Designing a minibinder against a putative mercuric reductase

The target is a putative mercuric reductase from Gammaproteobacteria, possibly a single domain of it.

Target sequence: MSTLKITGMTCDSCAVHVKDALEKVPGVQSADVSYAKGSAKLAIEVGTSPDALTAAVAGLGYRATLADAPSVSTPGGLLDQDARSAGQKRQDG

Starting binder sequence: SRPSSPRDRELIRIMIITSEIAINDLEADLRRLRRRGPAARREIRKVERHLRRVKRIRRELLRQL

Predicted complex (target, then binder):
């Protein structure tokens, strides 16, 4: 079960439209959209494209991020400082 | 500058399709709300604002094809 965080929904009918749009993405078995929580709980098949999910919501005029894929925790690579700094030095070589 | 990969174009097509669905649904919502009269004015404003946003997004997406 995956959770999609959605911002920009301003009415109850918006949640119905988000549900319908998400359920049209290949690999989505069901979507439970909560206007009050600003999120959707998804039953998706393995291999479902996360980018396709966020694109479907973006087409509705909302923003969506997958909460189950916390790629935002340290994406800057501060913990990966060696790889990033070494890359700059290798580019000088 | 970034290359328009086939995957990027597929995502744009998805957004165009859902934006069209959203526009149709929002316009139907507006017609229903307008029949309810002035009591629905606040909801009408919200739906109108959202409809304009979706139309803008769709127009920009169509330029990227």
């Amino acid at each position: 079960m995956s959770t999609l965080k959605i911002t920009g929904m301003t009415c109850d009918s918006c949640a119905v439209h988000v549900k319908d749009a998400l359920e049209k993405v290949p690999g989505v078995q069901s979507a439970d959209v909560s206007y009050a929580k600003g999120s959707a709980k998804l039953a998706i098949e393995v291999g479902t494209s996360p980018d396709a999910l966020t694109a479907a919501v973006a087409g509705l005029g909302y923003r969506a991020t997958l909460a189950d894929a916390p790629s935002v925790s340290t994406p800057g690579g501060l913990l990966d400082q060696d790889a990033r700094s070494a890359g700059q030095k290798r580019q000088d070589g | 500058s970034r290359p328009s990969s086939p995957r990027d174009r597929e995502l744009i097509r998805i957004m165009i399709i859902t934006s069209e669905i959203a526009i149709n649904d929002l316009e139907a919502d507006l017609r229903r709300l307008r029949r309810r009269g002035p009591a629905a004015r606040r909801e009408i404003r919200k739906v109108e604002r959202h409809l304009r946003r979706v139309k803008r997004i769709r127009r920009e997406l169509l330029r990227q094809l």

All structures and binding outcomes here are computer predictions, not measurements.

1. Problem: The starting binder is the first reference, the design to beat. Judge its L11F mutant: does predicted binding drop? Solution: Yes, it drops. On the binder's first helix, L11 rests against target D51, A52 and A55, and F11 keeps these partners. However, binder I14 loses contact with target A55, and binder R53 loses its hydrogen bond to the target G61 backbone. The larger ring may disturb how the binder sits.

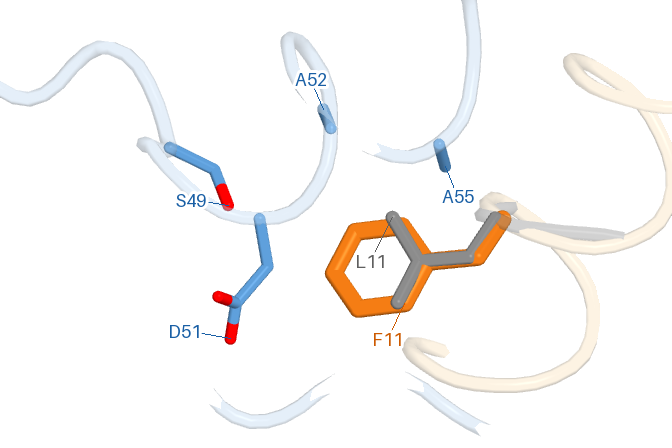
L11F near target D51, A52 and A55, with the old binder overlaid on the new pose, the old side chain gray, the new one orange and target residues blue. Here and below, any dashes link polar atoms that lie close in one sampled model; the discussion ignores those that don't recur across predictions.

2. Problem: True or false: the M15N mutant is predicted to bind better than the reference. Solution: False, it is predicted to do far worse. In the first helix, binder M15 lies across target A55, A58 and G59, whereas the mutant cannot be placed reliably. A short, polar amide is probably a poor substitute on this nonpolar patch.

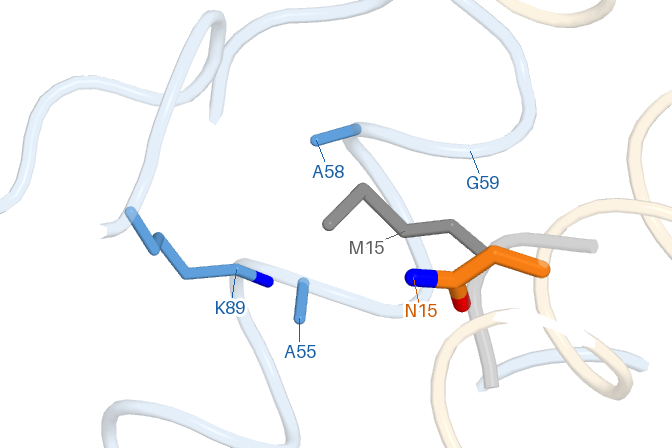
M15N with target A55, A58, G59 and K89.

3. Problem: Could you say whether H50M is favourable for predicted binding? Solution: It is unfavourable. H50, on the binder's second helix, touches target G61 and Y62 and hydrogen bonds to target Y62 and the L60 backbone. The mutant's binding mode is uncertain, but methionine's inability to replace those bonds is a plausible cause.

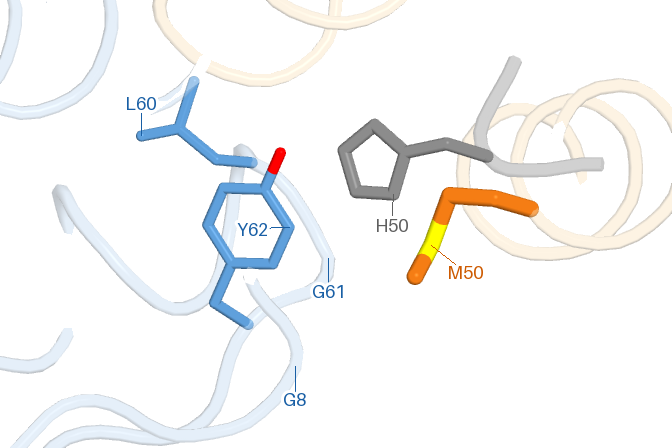
H50M with target L60, G61 and Y62.

4. Problem: How does H50I change predicted affinity? Solution: It probably lowers it. No dependable arrangement of the complex emerges. Like methionine, isoleucine offers no hydrogen bonds to target L60 or Y62, suggesting that nonpolar bulk alone cannot stand in for histidine.

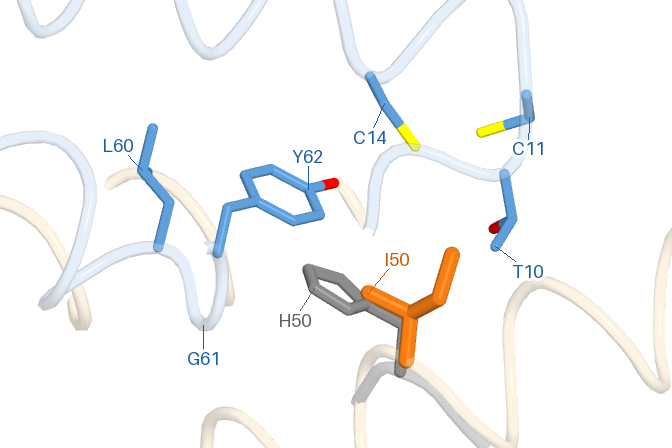
H50I overlaid on the earlier design's pose, near target L60, G61 and Y62.

5. Problem: Is the predicted effect of D25Q on affinity positive, negative or null? Solution: Roughly null, so the reference stays. In the first helix, binder D25 touches and hydrogen bonds to target H17, close to the negatively charged target D20. Glutamine keeps both interactions and removes the like charge, so that repulsion seems to cost little.

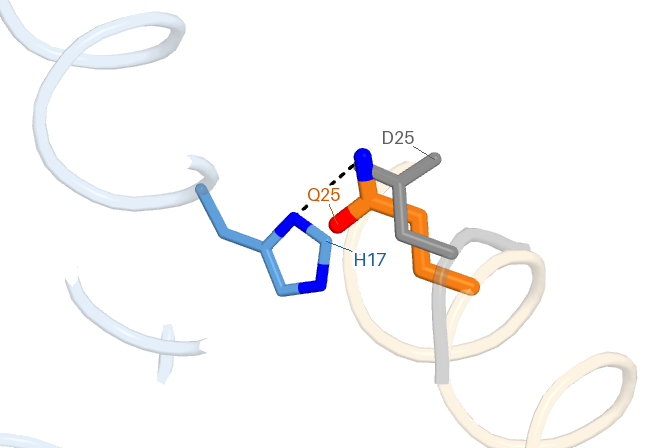
D25Q beside target H17.

6. Problem: Judge the mutant combining M15V, D29T and H50V: does predicted binding drop? Solution: Yes, steeply. The edits replace the methionine covering target A55, A58 and G59, the first-helix aspartate hydrogen bonded to target S13 and H17, and the histidine bonded to target L60 and Y62. With simultaneous edits and no trustworthy structure, the blame cannot be divided.

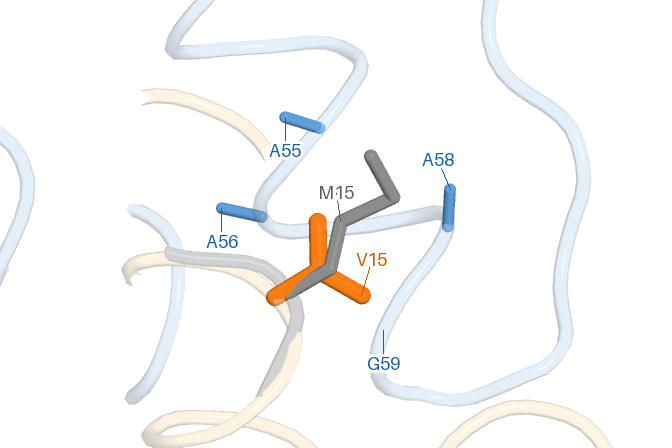
M15V overlaid on the earlier design's pose, near target A55, A56, A58 and G59.

7. Problem: True or false: M15F, A22F and H50G together are predicted to outperform the reference. Solution: False, the two roughly tie, and the edits are not kept. The binder changes position, and its G50 only grazes target D80 and A83. Binder F15 meets target A58, G59 and L79. Binder A22 touches just target L60, whereas F22 also reaches target G59, G61, L79 and R84, and binder D25 gains a salt bridge to that arginine. These new contacts may offset the lost histidine bonds.

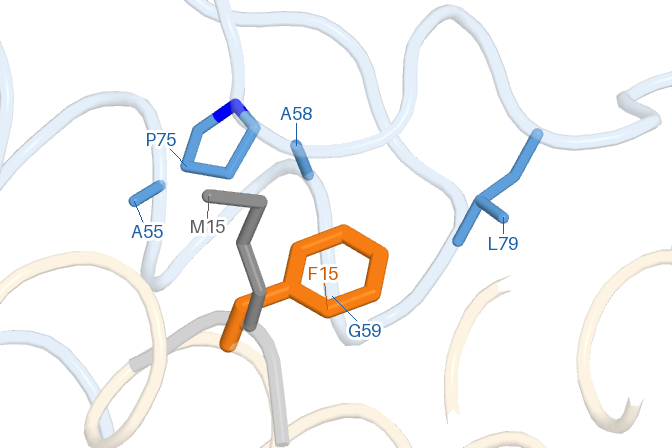
M15F near target A55, A58, G59 and L79, with the old binder overlaid on the new pose.

8. Problem: Is A22G a favourable edit for predicted binding? Solution: Yes, favourable, and this mutant becomes the reference. In the first helix, binder A22 sits against target L60, which G22 scarcely reaches. Binder H50 also loses contact with target G61. The contacts alone do not explain the gain.

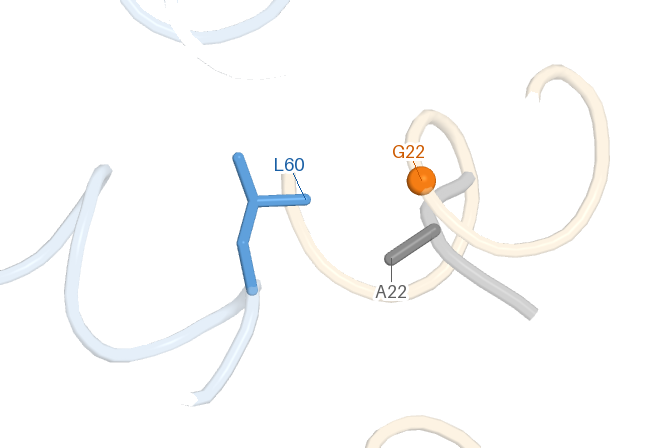
A22G beside target L60.

9. Problem: How do L11I, D25H and H50Q together change predicted affinity? Solution: They probably lower it. Binder I11 keeps target A52 but loses target D51 and A55, while binder H25 stays against target H17. Binder Q50 hydrogen bonds to the target backbone at L60 and G61 but lacks histidine's contact with target Y62. Either loss could matter, and this mutant does not separate them.

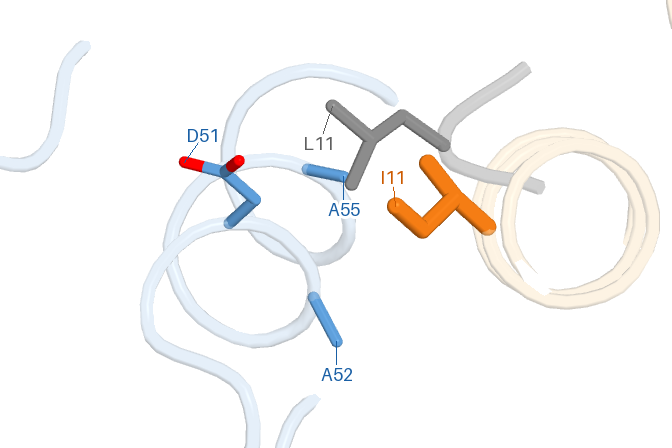
L11I with target D51, A52 and A55.

10. Problem: Is the predicted effect of D25H alone on affinity positive, negative or null? Solution: About null, leaving the reference unchanged. Histidine keeps the contact with target H17 and removes the negative charge near target D20, while binder H50 regains target G61. This points to L11I, H50Q or the combination as the previous mutant's weakness.

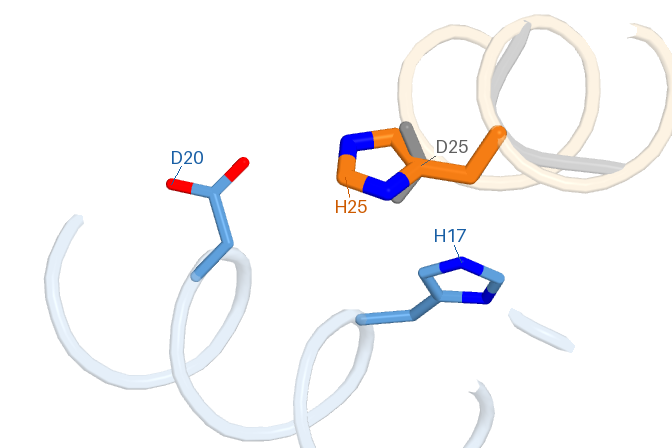
D25H near target H17 and D20, with the old binder overlaid on the new pose.

11. Problem: Judge the I14W mutant: does predicted binding drop? Solution: Yes, it drops. In the first helix, binder I14 nestles against target A52, A55 and A56, but tryptophan lies against target K24, V25 and P26 instead. It is probably too large for the alanine patch. Added contacts from binder M15 to target A58 and from binder T18 to target L60 do not compensate.

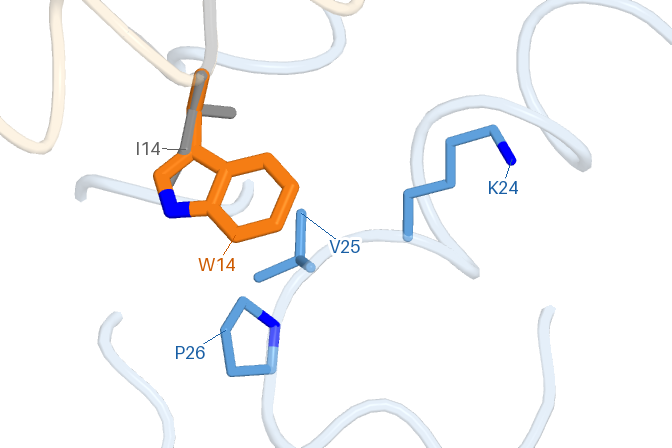
I14W near target K24, V25 and P26, with the old binder overlaid on the new pose.

12. Problem: True or false: the T18A mutant is predicted to bind better than the reference. Solution: True, by a wide margin, and it becomes the reference, retaining A22G. In the first helix, binder T18 touches target A21 and A56 and hydrogen bonds to the latter's backbone. Alanine keeps only the contact with target A56, yet binder M15 gains target A58, and binder I21 gains target D20 and A21. A smaller side chain may let the helix settle closer, outweighing the lost bond.

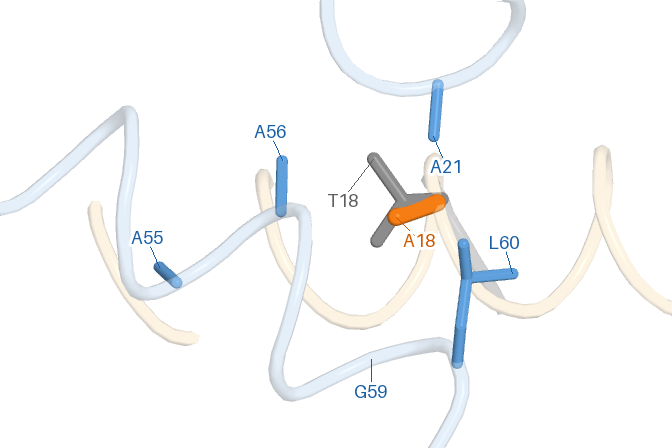
T18A with target A21, A55, A56, G59 and L60.

13. Problem: Would you expect L11I, M15R and I21P together to favour binding? Solution: No, the prediction is strongly unfavourable. In the reference, binder L11 meets target D51, binder M15 covers target A55 and A58, and binder I21 lies against target D20, A21 and K24. The mutant has no reliable placement. Proline may disrupt the first helix and arginine brings charge to a nonpolar patch, but neither effect is isolated.

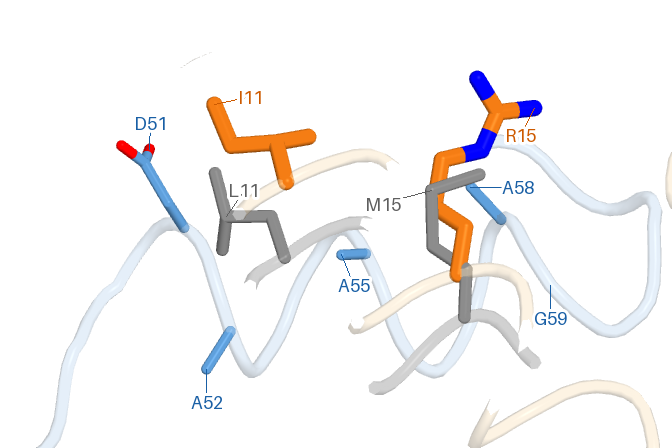
M15R and L11I with target D51, A52, A55, A58 and G59.

14. Problem: How do S19A, D25Y and L62I together change predicted affinity? Solution: They probably lower it. Binder position 19, in the first helix, only brushes target G59 before and after, and position 62, in the second, has no lasting contact. Binder Y25 keeps target H17, adds target V16 and hydrogen bonds to target D20, while binder A18 gains target G59. However, binder D29 loses its bond to target H17, and binder V54 and I57 lose target L60 and G59, respectively. These losses may outweigh the gains.

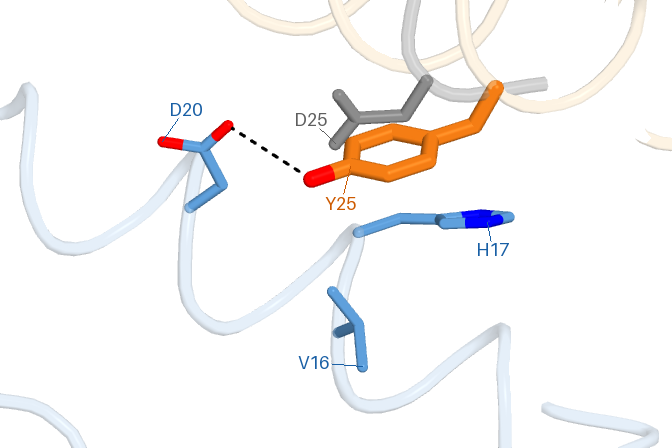
D25Y with target V16, H17 and D20.

15. Problem: Is the predicted effect of A18L on affinity positive, negative or null? Solution: Strongly negative. Leucine reaches target A21 and K24 as well as A56, but the binder moves. Its R7 loses a salt bridge to target D51, and its I14 loses target A52 and A55. As with threonine, the likely difficulty is too much bulk in a tight space.

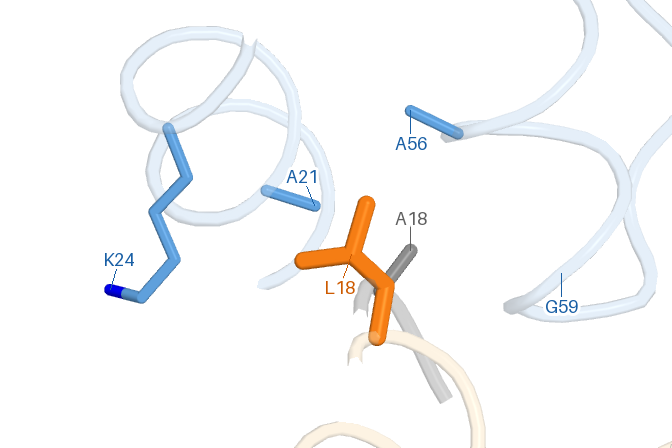
A18L with target A21, K24, A56 and G59.

16. Problem: Judge the mutant combining E10M, S19A and D25G: does predicted binding drop? Solution: No, it climbs, and these edits are kept. Binder position 10, in the first helix, has no persistent contact either way, and position 19 still just skims target G59. Binder G25 sheds the charge near target D20 and most of the contact with target H17. Binder A18 gains target G59 as binder I57 loses it, but that also occurs in mutant 14. The contacts give no clear explanation, and no single edit can take the credit.

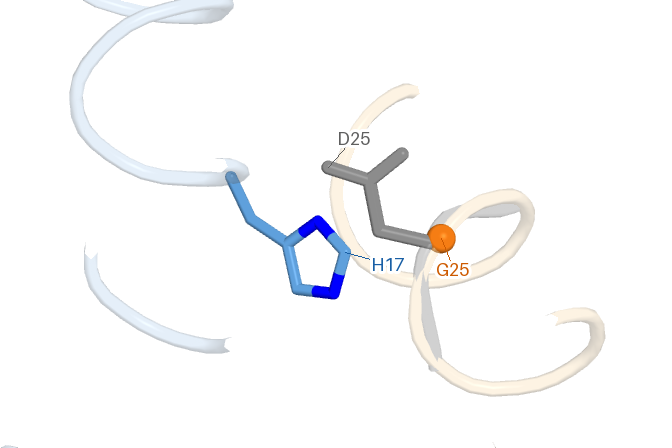
D25G near target H17, with the old binder overlaid on the new pose.

The best design carries E10M, T18A, S19A, A22G and D25G. It is predicted to bind far better than the start, with a confidently modelled interface.

Final binder sequence: SRPSSPRDRMLIRIMIIAAEIGINGLEADLRRLRRRGPAARREIRKVERHLRRVKRIRRELLRQL

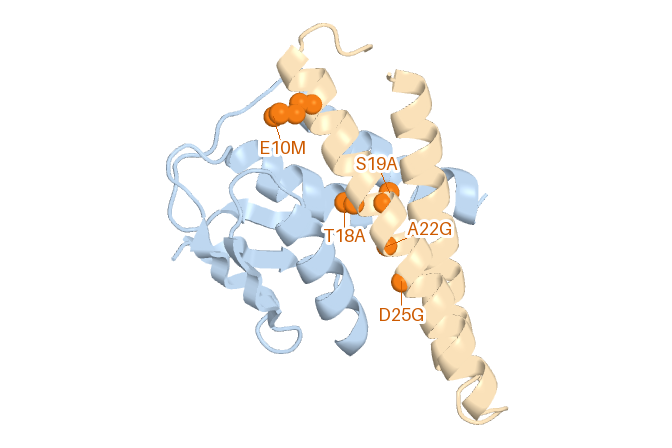
The final complex, with the target pale blue, the binder pale orange and side chains that differ from the start as orange spheres.

The predictions favour a first helix that fits closely against the target's small residues A52, A55, A56 and G59. On the binder, this means medium-sized nonpolar side chains at L11, I14 and M15 and, above all, alanine at position 18 in preference to threonine or leucine. Glycine is preferred to alanine at binder position 22, while position 25 tolerates several side chains. Binder I17, I21, L26 and V54 add further packing.

Polar contacts surround this core in the favoured design. Binder R7 pairs with target D51, binder D29 bonds to target S13 and H17, and binder H50 and R53 bond to the target backbone at L60 and G61. The predictions disfavour phenylalanine at binder position 11, tryptophan at 14, asparagine at 15, extra bulk at 18 and aliphatic replacements for H50. Overall, they appear to reward a close fit more than extra contacts from a larger side chain.